# Mutating a minibinder against a Vallitalea IrrE-like protein

The target was the IrrE N-terminal-like domain-containing protein from Vallitalea.

Target sequence: MNVPKKPRYEHAKLVGRTFINSLNIKSYPIDPIKIVYLMNWRFEIDNLYGEEGYTFYNTKNKSYCIVIDNAQGIKKQRCKFTIAHEIGHIIMNHYTSYDIGSLTESEYRILDLEADVVAGEILMPYISIRKNLNRSILYLANKFDVSYSAMETRLKFLNVYNLCNENNLATTTK

Starting binder: MELIEVFREPDGSFRIEIHADPDDDSDDVLEAMRAALRKLAPEASEAELREVFRQIRRALNSLGFNFFR

Predicted structure:
């Protein structure tokens, strides 16, 4: 099967949204490590020599193992994005759809962009954003425990950035 | 014979030998990769270990093991 010529942003959005909604998580911020355990996947910390993380698929027992570099703080915002990104590759079926060993650099990039969209859907769920459009960007970033920049990128992707940015301006009094 | 071996060449480069095949237990292959890197670590920089780690993963993927990244 051929990697798409460009990222399937709408498909990634739908897959990620359907996935996080199906878990029925009621508490924020989202802990992606708990998601890994809910899916009966493995989570390990190991020395990755400065790599952020990777995912390993064990074909014998048909199970995924997400591995994070031991220099990462597992509670840090960046580490949570890395874990959610790896979940994104799994639920987008990147491991089962493509011959990973034969991918070009641009094909890896396309699949990484898809996984990033899924990570956003997991950590900053649309259903919660939609209920809080009257709140500032900073409020949302704190609610989801993500960086301000990550929240901005998410809101721009959803075409609601201007609405939330107006709330920032309304809350900053002169 | 180890499933994965790494040798430092006289010119300072690394040669990687993969003796694993797709029927090997994936956990045994992963441990063999870790062991090869541990043997190299006393005489390699972190940057060299990172590059060898990437090269081993790429070689395993070309044999049908499923490491993404």
């Amino acid at each position: 099967m051929n990697v798409p010529k460009k990222p399937r942003y709408e498909h990634a959005k739908l897959v990620g949204r359907t996935f996080i909604n199906s878990l029925n998580i009621k508490s924020y911020p989202i802990d992606p490590i708990k998601i890994v355990y809910l899916m009966n996947w493995r989570f390990e910390i190991d020395n990755l020599y400065g790599e952020e993380g990777y995912t390993f698929y064990n074909t014998k027992n048909k199970s995924y193992c997400i591995v994070i570099d031991n220099a990462q703080g597992i509670k840090k915002q960046r580490c949570k994005f890395t874990i959610a990104h790896e979940i994104g590759h799994i639920i987008m079926n990147h491991y089962t759809s493509y011959d990973i060993g034969s991918l070009t650099e641009s094909e890896y990039r396309i699949l990484d962009l898809e996984a990033d969209v899924v990570a956003g859907e997991i950590l900053m769920p649309y259903i919660s954003i939609r209920k809080n459009l009257n709140r500032s960007i900073l409020y949302l970033a704190n609610k989801f425990d993500v960086s301000y920049s990550a929240m901005e990128t998410r809101l721009k992707f959803l075409n609601v950035y201007n609405l939330c940015n107006e709330n920032n301006l309304a809350t900053t009094t002169k | 014979m180890e499933l994965i071996e790494v040798f430092r060449e006289p010119d300072g480069s690394f040669r990687i030998e993969i003796h694993a095949d797709p029927d090997d237990d994936s956990d045994d292959v992963l441990e063999a990769m870790r062991a090869a890197l541990r043997k190299l670590a006393p005489e390699a920089s972190e940057a060299e270990l990172r590059e060898v780690f990437r090269q081993i993963r790429r070689a395993l993927n070309s044999l049908g093991f499923n490491f993404f990244r």

All structures and binding effects were computed, not measured.

## D to E at position 27, A to R at position 35

This double mutant was predicted to bind better than the starting binder and became the template. The longer E27 kept the salt bridge to target R42, while position 35 had no steady contact before or after. Binder R58 gained a salt bridge to target E105, and binder R54 lost one to target E51. Neither mutation could be credited alone.

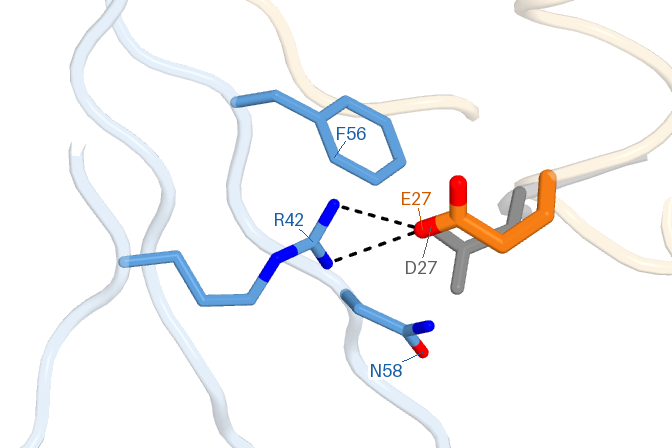
D to E at position 27, with the old side chain gray, the new one orange, and target R42, F56 and N58 blue. Here and below, any dashes link polar atoms that lie close in one sampled model; the description keeps to bonds found in a majority of the models.

## L to A at position 30

Predicted affinity fell. Alanine still lay against target F56, and binder D25 and S26 reached target N58, but binder F68 lost its backbone hydrogen bond to target Y95. That distant loss may have outweighed the local gains.

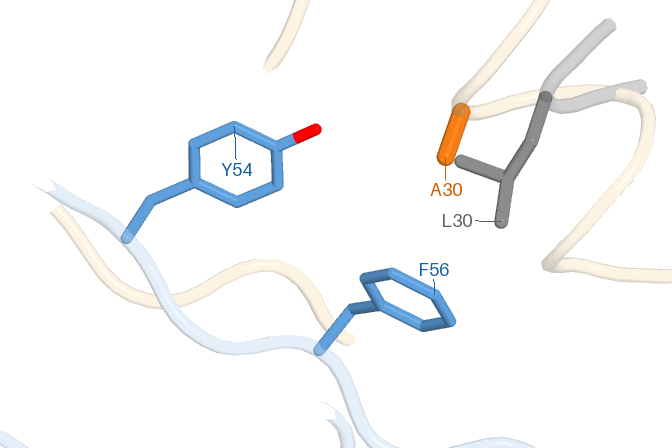
L to A at position 30, with target Y54 and F56.

## P to L at position 22

The mutant was predicted to bind worse. The loop proline had grazed target K60, whereas leucine found no steady partner. Binder N66 lost its backbone pairing with target Y57, and binder F67 left target Y54, suggesting that the disturbance reached the binder's third strand.

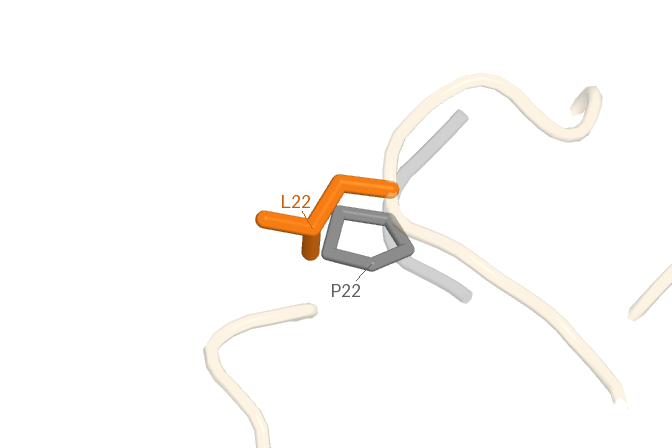
P to L at position 22, with no target residue close enough to draw.

## D to L at position 24

Predicted affinity decreased. Both loop residues only brushed target K60. Binder E27 came close to the like-charged target E44, a possible penalty despite new packing elsewhere.

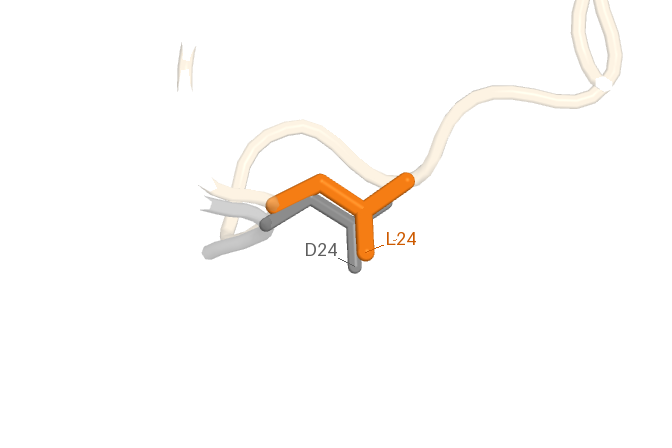
D to L at position 24, with no target residue within drawing range.

## F to P at position 65

Proline lowered predicted affinity. F65 had only skimmed target F56, yet the mutant could not be placed reliably on the target. Proline restricts the backbone and may have distorted the loop leading into the third strand.

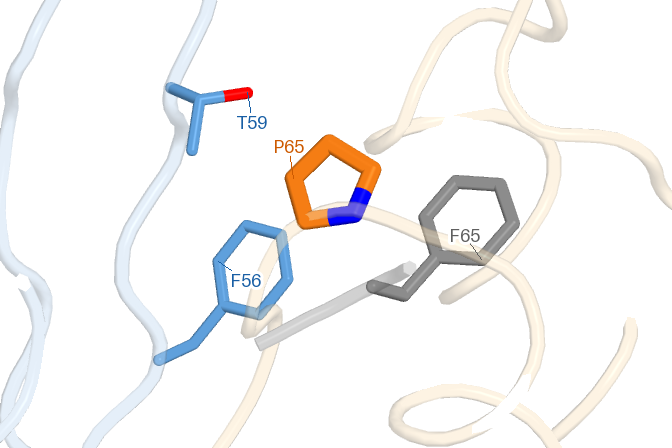
F to P at position 65, overlaid on the template's pose, with target F56 and T59.

## P to Y at position 22

Predicted affinity was lower with tyrosine. Like proline, it made only glancing contact with target K60, so the contacts did not explain the result.

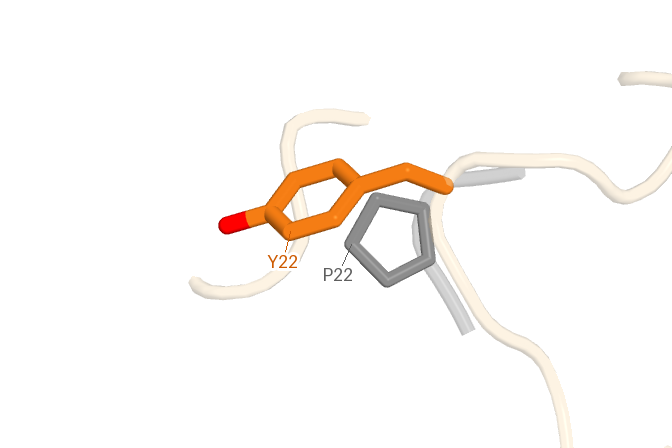
P to Y at position 22, with no target residue near enough to show.

## R to Y at position 38

This first-helix mutant was predicted to bind worse. Arginine had lightly touched target Y49, while tyrosine held no steady contact. The cost may have been indirect, since binder R58 lost its salt bridge to target E105 and binder F68 left target H94.

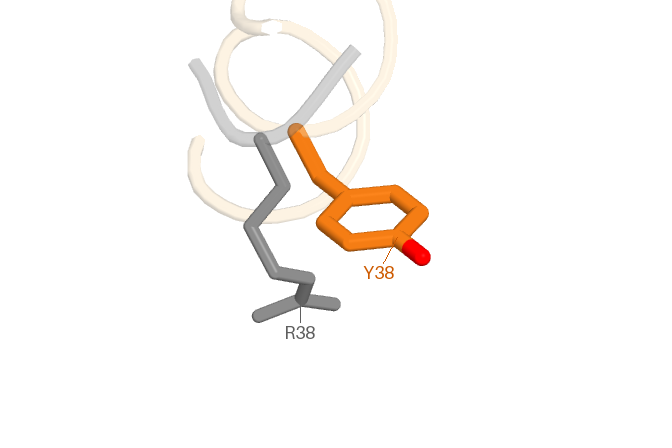
R to Y at position 38, with no target residue close enough to appear.

## F to V at position 67

Predicted affinity fell with valine. It still packed against target Y54 and F56, but neighbouring binder F68 lost its backbone hydrogen bond to target Y95. A small branched side chain may have covered these aromatic rings less well.

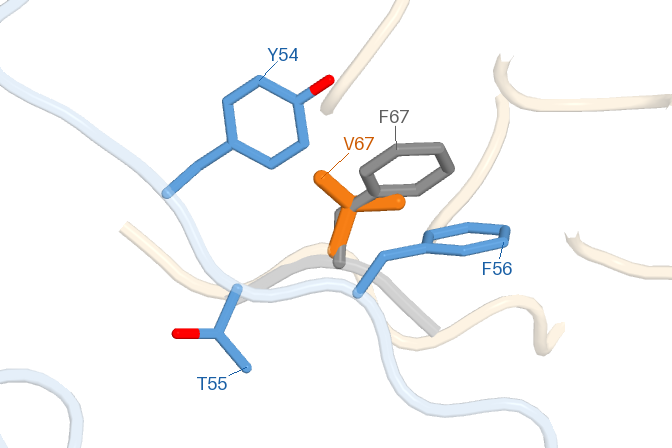
F to V at position 67, with target Y54, T55 and F56.

## N to M at position 61

Predicted affinity fell sharply. N61, in the second helix, had only grazed target I100, G101 and Y108, but the mutant had no dependable binding pose. Those faint contacts did not explain so large an effect, though the site may favor a compact polar residue.

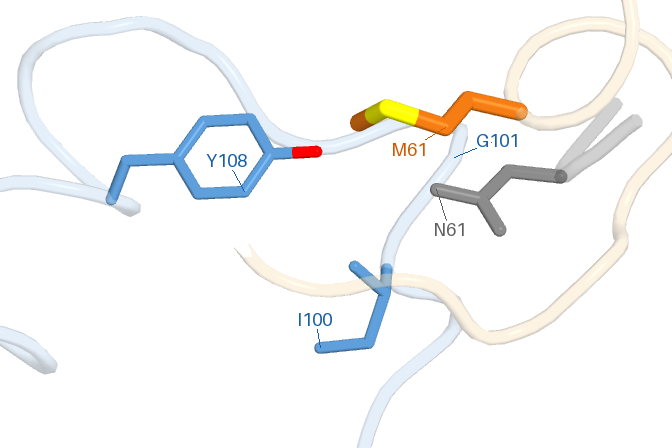
N to M at position 61, with target I100, G101 and Y108.

## F to H at position 53, N to R at position 66, F to L at position 68

Predicted affinity rose, and all three mutations entered the template. F53 had packed against target L48, Y49, E51 and Y54, of which H53 kept only Y54. R66 preserved the backbone pairing with target Y57, added packing against target T59 and I100, and hydrogen-bonded to the backbone of target Y95 and Y98. L68 stayed among target H89, H94, Y95, I100 and Y108, its backbone bonding to Y108 instead of T55 and Y95. Arginine's reach and hydrogen-bond donors plausibly helped, but no mutation was tested alone.

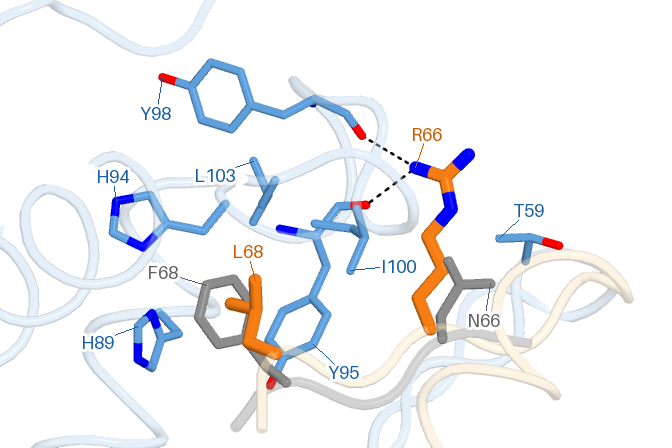
F to L at position 68 and N to R at position 66, with target residues including H89, Y95, Y98 and I100.

## E to H at position 46

Predicted affinity was about the same, so the template kept E46. Both residues rested against target Y49, suggesting that this contact did not need a negative charge.

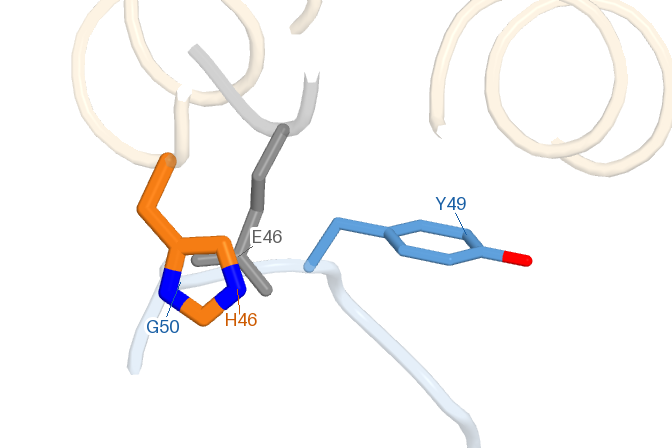
E to H at position 46, with target Y49 and G50.

## L to V at position 37, Q to L at position 55, F to V at position 67

Predicted affinity hardly changed, and the mutant was set aside. V37 retained packing against target Y49, as did V67 against target Y54 and F56, while position 55 still had no steady partner. Binder D23 gained a salt bridge to target K60 as binder R58 lost its own to target E105. The accompanying mutations or the newer template may have offset the earlier cost of V67.

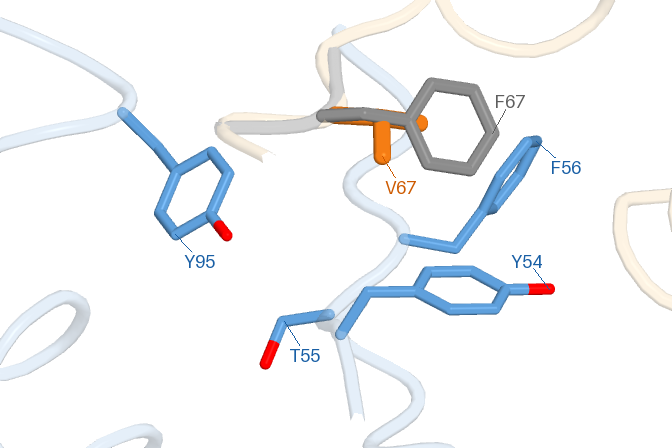
F to V at position 67, with target Y54, T55, F56 and Y95.

## H to V at position 53, G to L at position 64

The pair was predicted to bind worse. Position 53 traded target Y54 for L48 and E51. G64 had hydrogen-bonded through its backbone to target T59, whereas leucine leaned on target Y57. The binder shifted, and its R66 lost the backbone pairing with target Y57. Glycine may have allowed a turn that leucine could not, although the two effects were not separated.

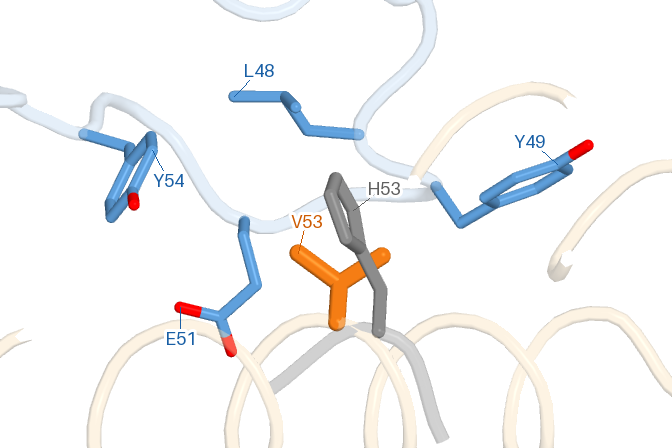
H to V at position 53, with target L48, Y49, E51 and Y54.

## P to L at position 22, revisited

Predicted affinity increased this time, and L22 was carried forward. A backbone hydrogen bond to target K60 replaced proline's faint contact. Binder N61 also gained a hydrogen bond to target Y108, and binder R69 a salt bridge to target E52. The intervening mutations at positions 53, 66 and 68 apparently changed what this loop could accommodate.

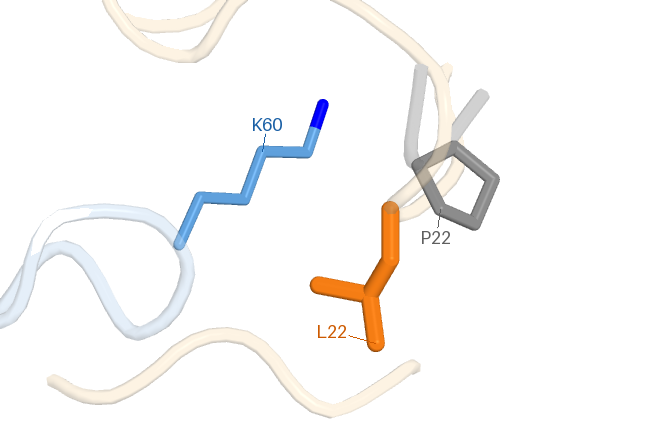
P to L at position 22, with target K60.

## E to D at position 27, L to Y at position 49

Predicted affinity was lower. D27 kept the salt bridge to target R42, and the binder's new tyrosine packed against target Y49 as leucine had. However, binder R50 lost both its packing and its hydrogen bond with that target residue. Crowding by the larger ring was one possible cause, but the shorter acid could also have contributed.

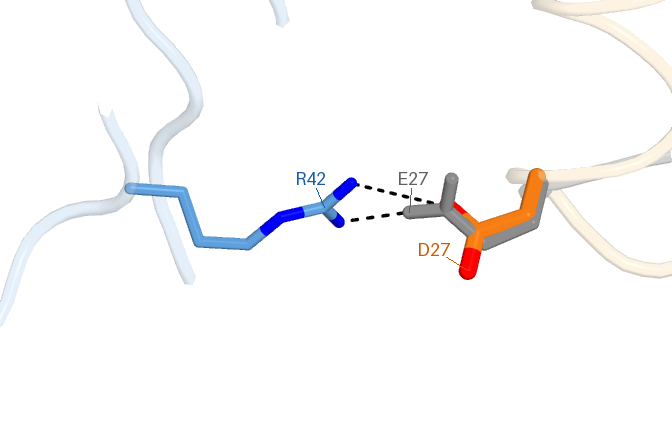
E to D at position 27, with target R42.

## N to L at position 61, F to V at position 67

This mutant was predicted to bind far worse. V67 maintained contact with target Y54 and F56. L61, lacking asparagine's amide, lost the hydrogen bond to target Y108 and only skimmed target I100 and G101. The earlier methionine result pointed to position 61 as the likelier cause, without clearing V67.

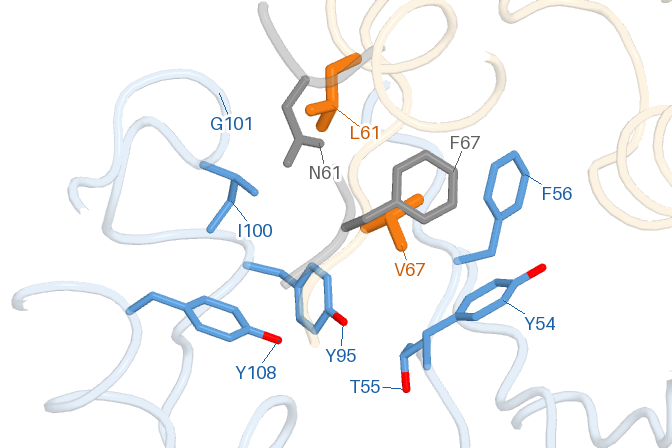
F to V at position 67 and N to L at position 61, with target residues including Y54, F56, I100 and Y108.

## L to A at position 30, revisited

Predicted affinity was now higher, and the mutant became the template. As before, alanine stayed against target F56 while binder D25 and S26 reached target N58. Binder M33 also met target Y54, although some contacts with target K60 and Y49 were lost. The smaller side chain may have let the first helix settle closer, a benefit that depended on the surrounding sequence.

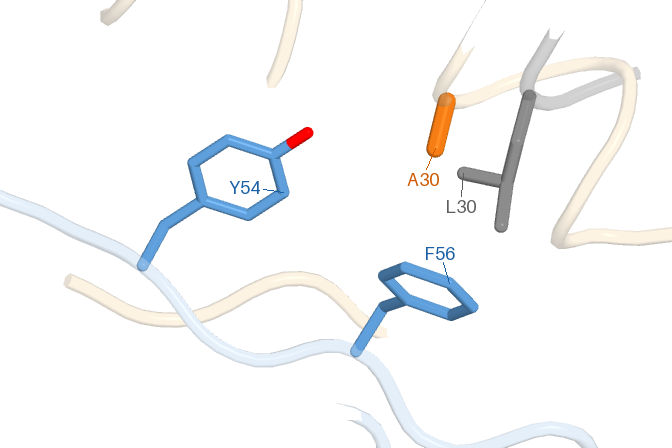
L to A at position 30 on the later template, with target Y54 and F56.

## The final design and what the target wants

The last template was the best overall and was predicted to bind far better than the starting binder. It carried the new residues L22, E27, A30, R35, H53, R66 and L68.

Final binder: MELIEVFREPDGSFRIEIHADLDDDSEDVAEAMRRALRKLAPEASEAELREVHRQIRRALNSLGFRFLR

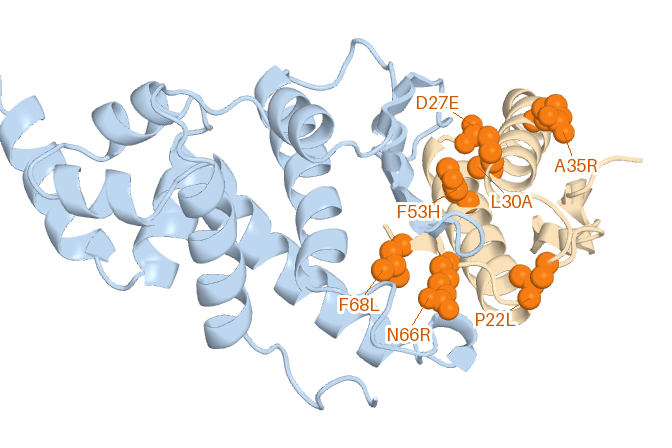
The final complex, with the target pale blue, the binder pale orange and the mutated side chains as orange spheres.

The predictions favored a binder strand whose backbone paired with target T55 and Y57. In the best design it carried a long hydrogen-bond donor at position 66, an aromatic ring at 67 against target Y54 and F56, and a hydrophobic residue at 68 among target H89, Y95, I100 and Y108.

Around this strand, the favored design matched charges: binder E27 with target R42, binder R34 with target E44 and D46, binder R57 and R69 with target E51, and binder R54 and R58 with target E105. Aliphatic binder residues L37, A41 and L49 covered target Y49.

The predictions favored keeping the compact, polar N61 and avoiding hydrophobic replacements there. They also disfavored proline at binder position 65, tyrosine at 22 or 38 and, less certainly, replacing G64. Binder L22 and A30 were favored only after other positions had changed, so a mutation rejected on one template could be worth retesting on another.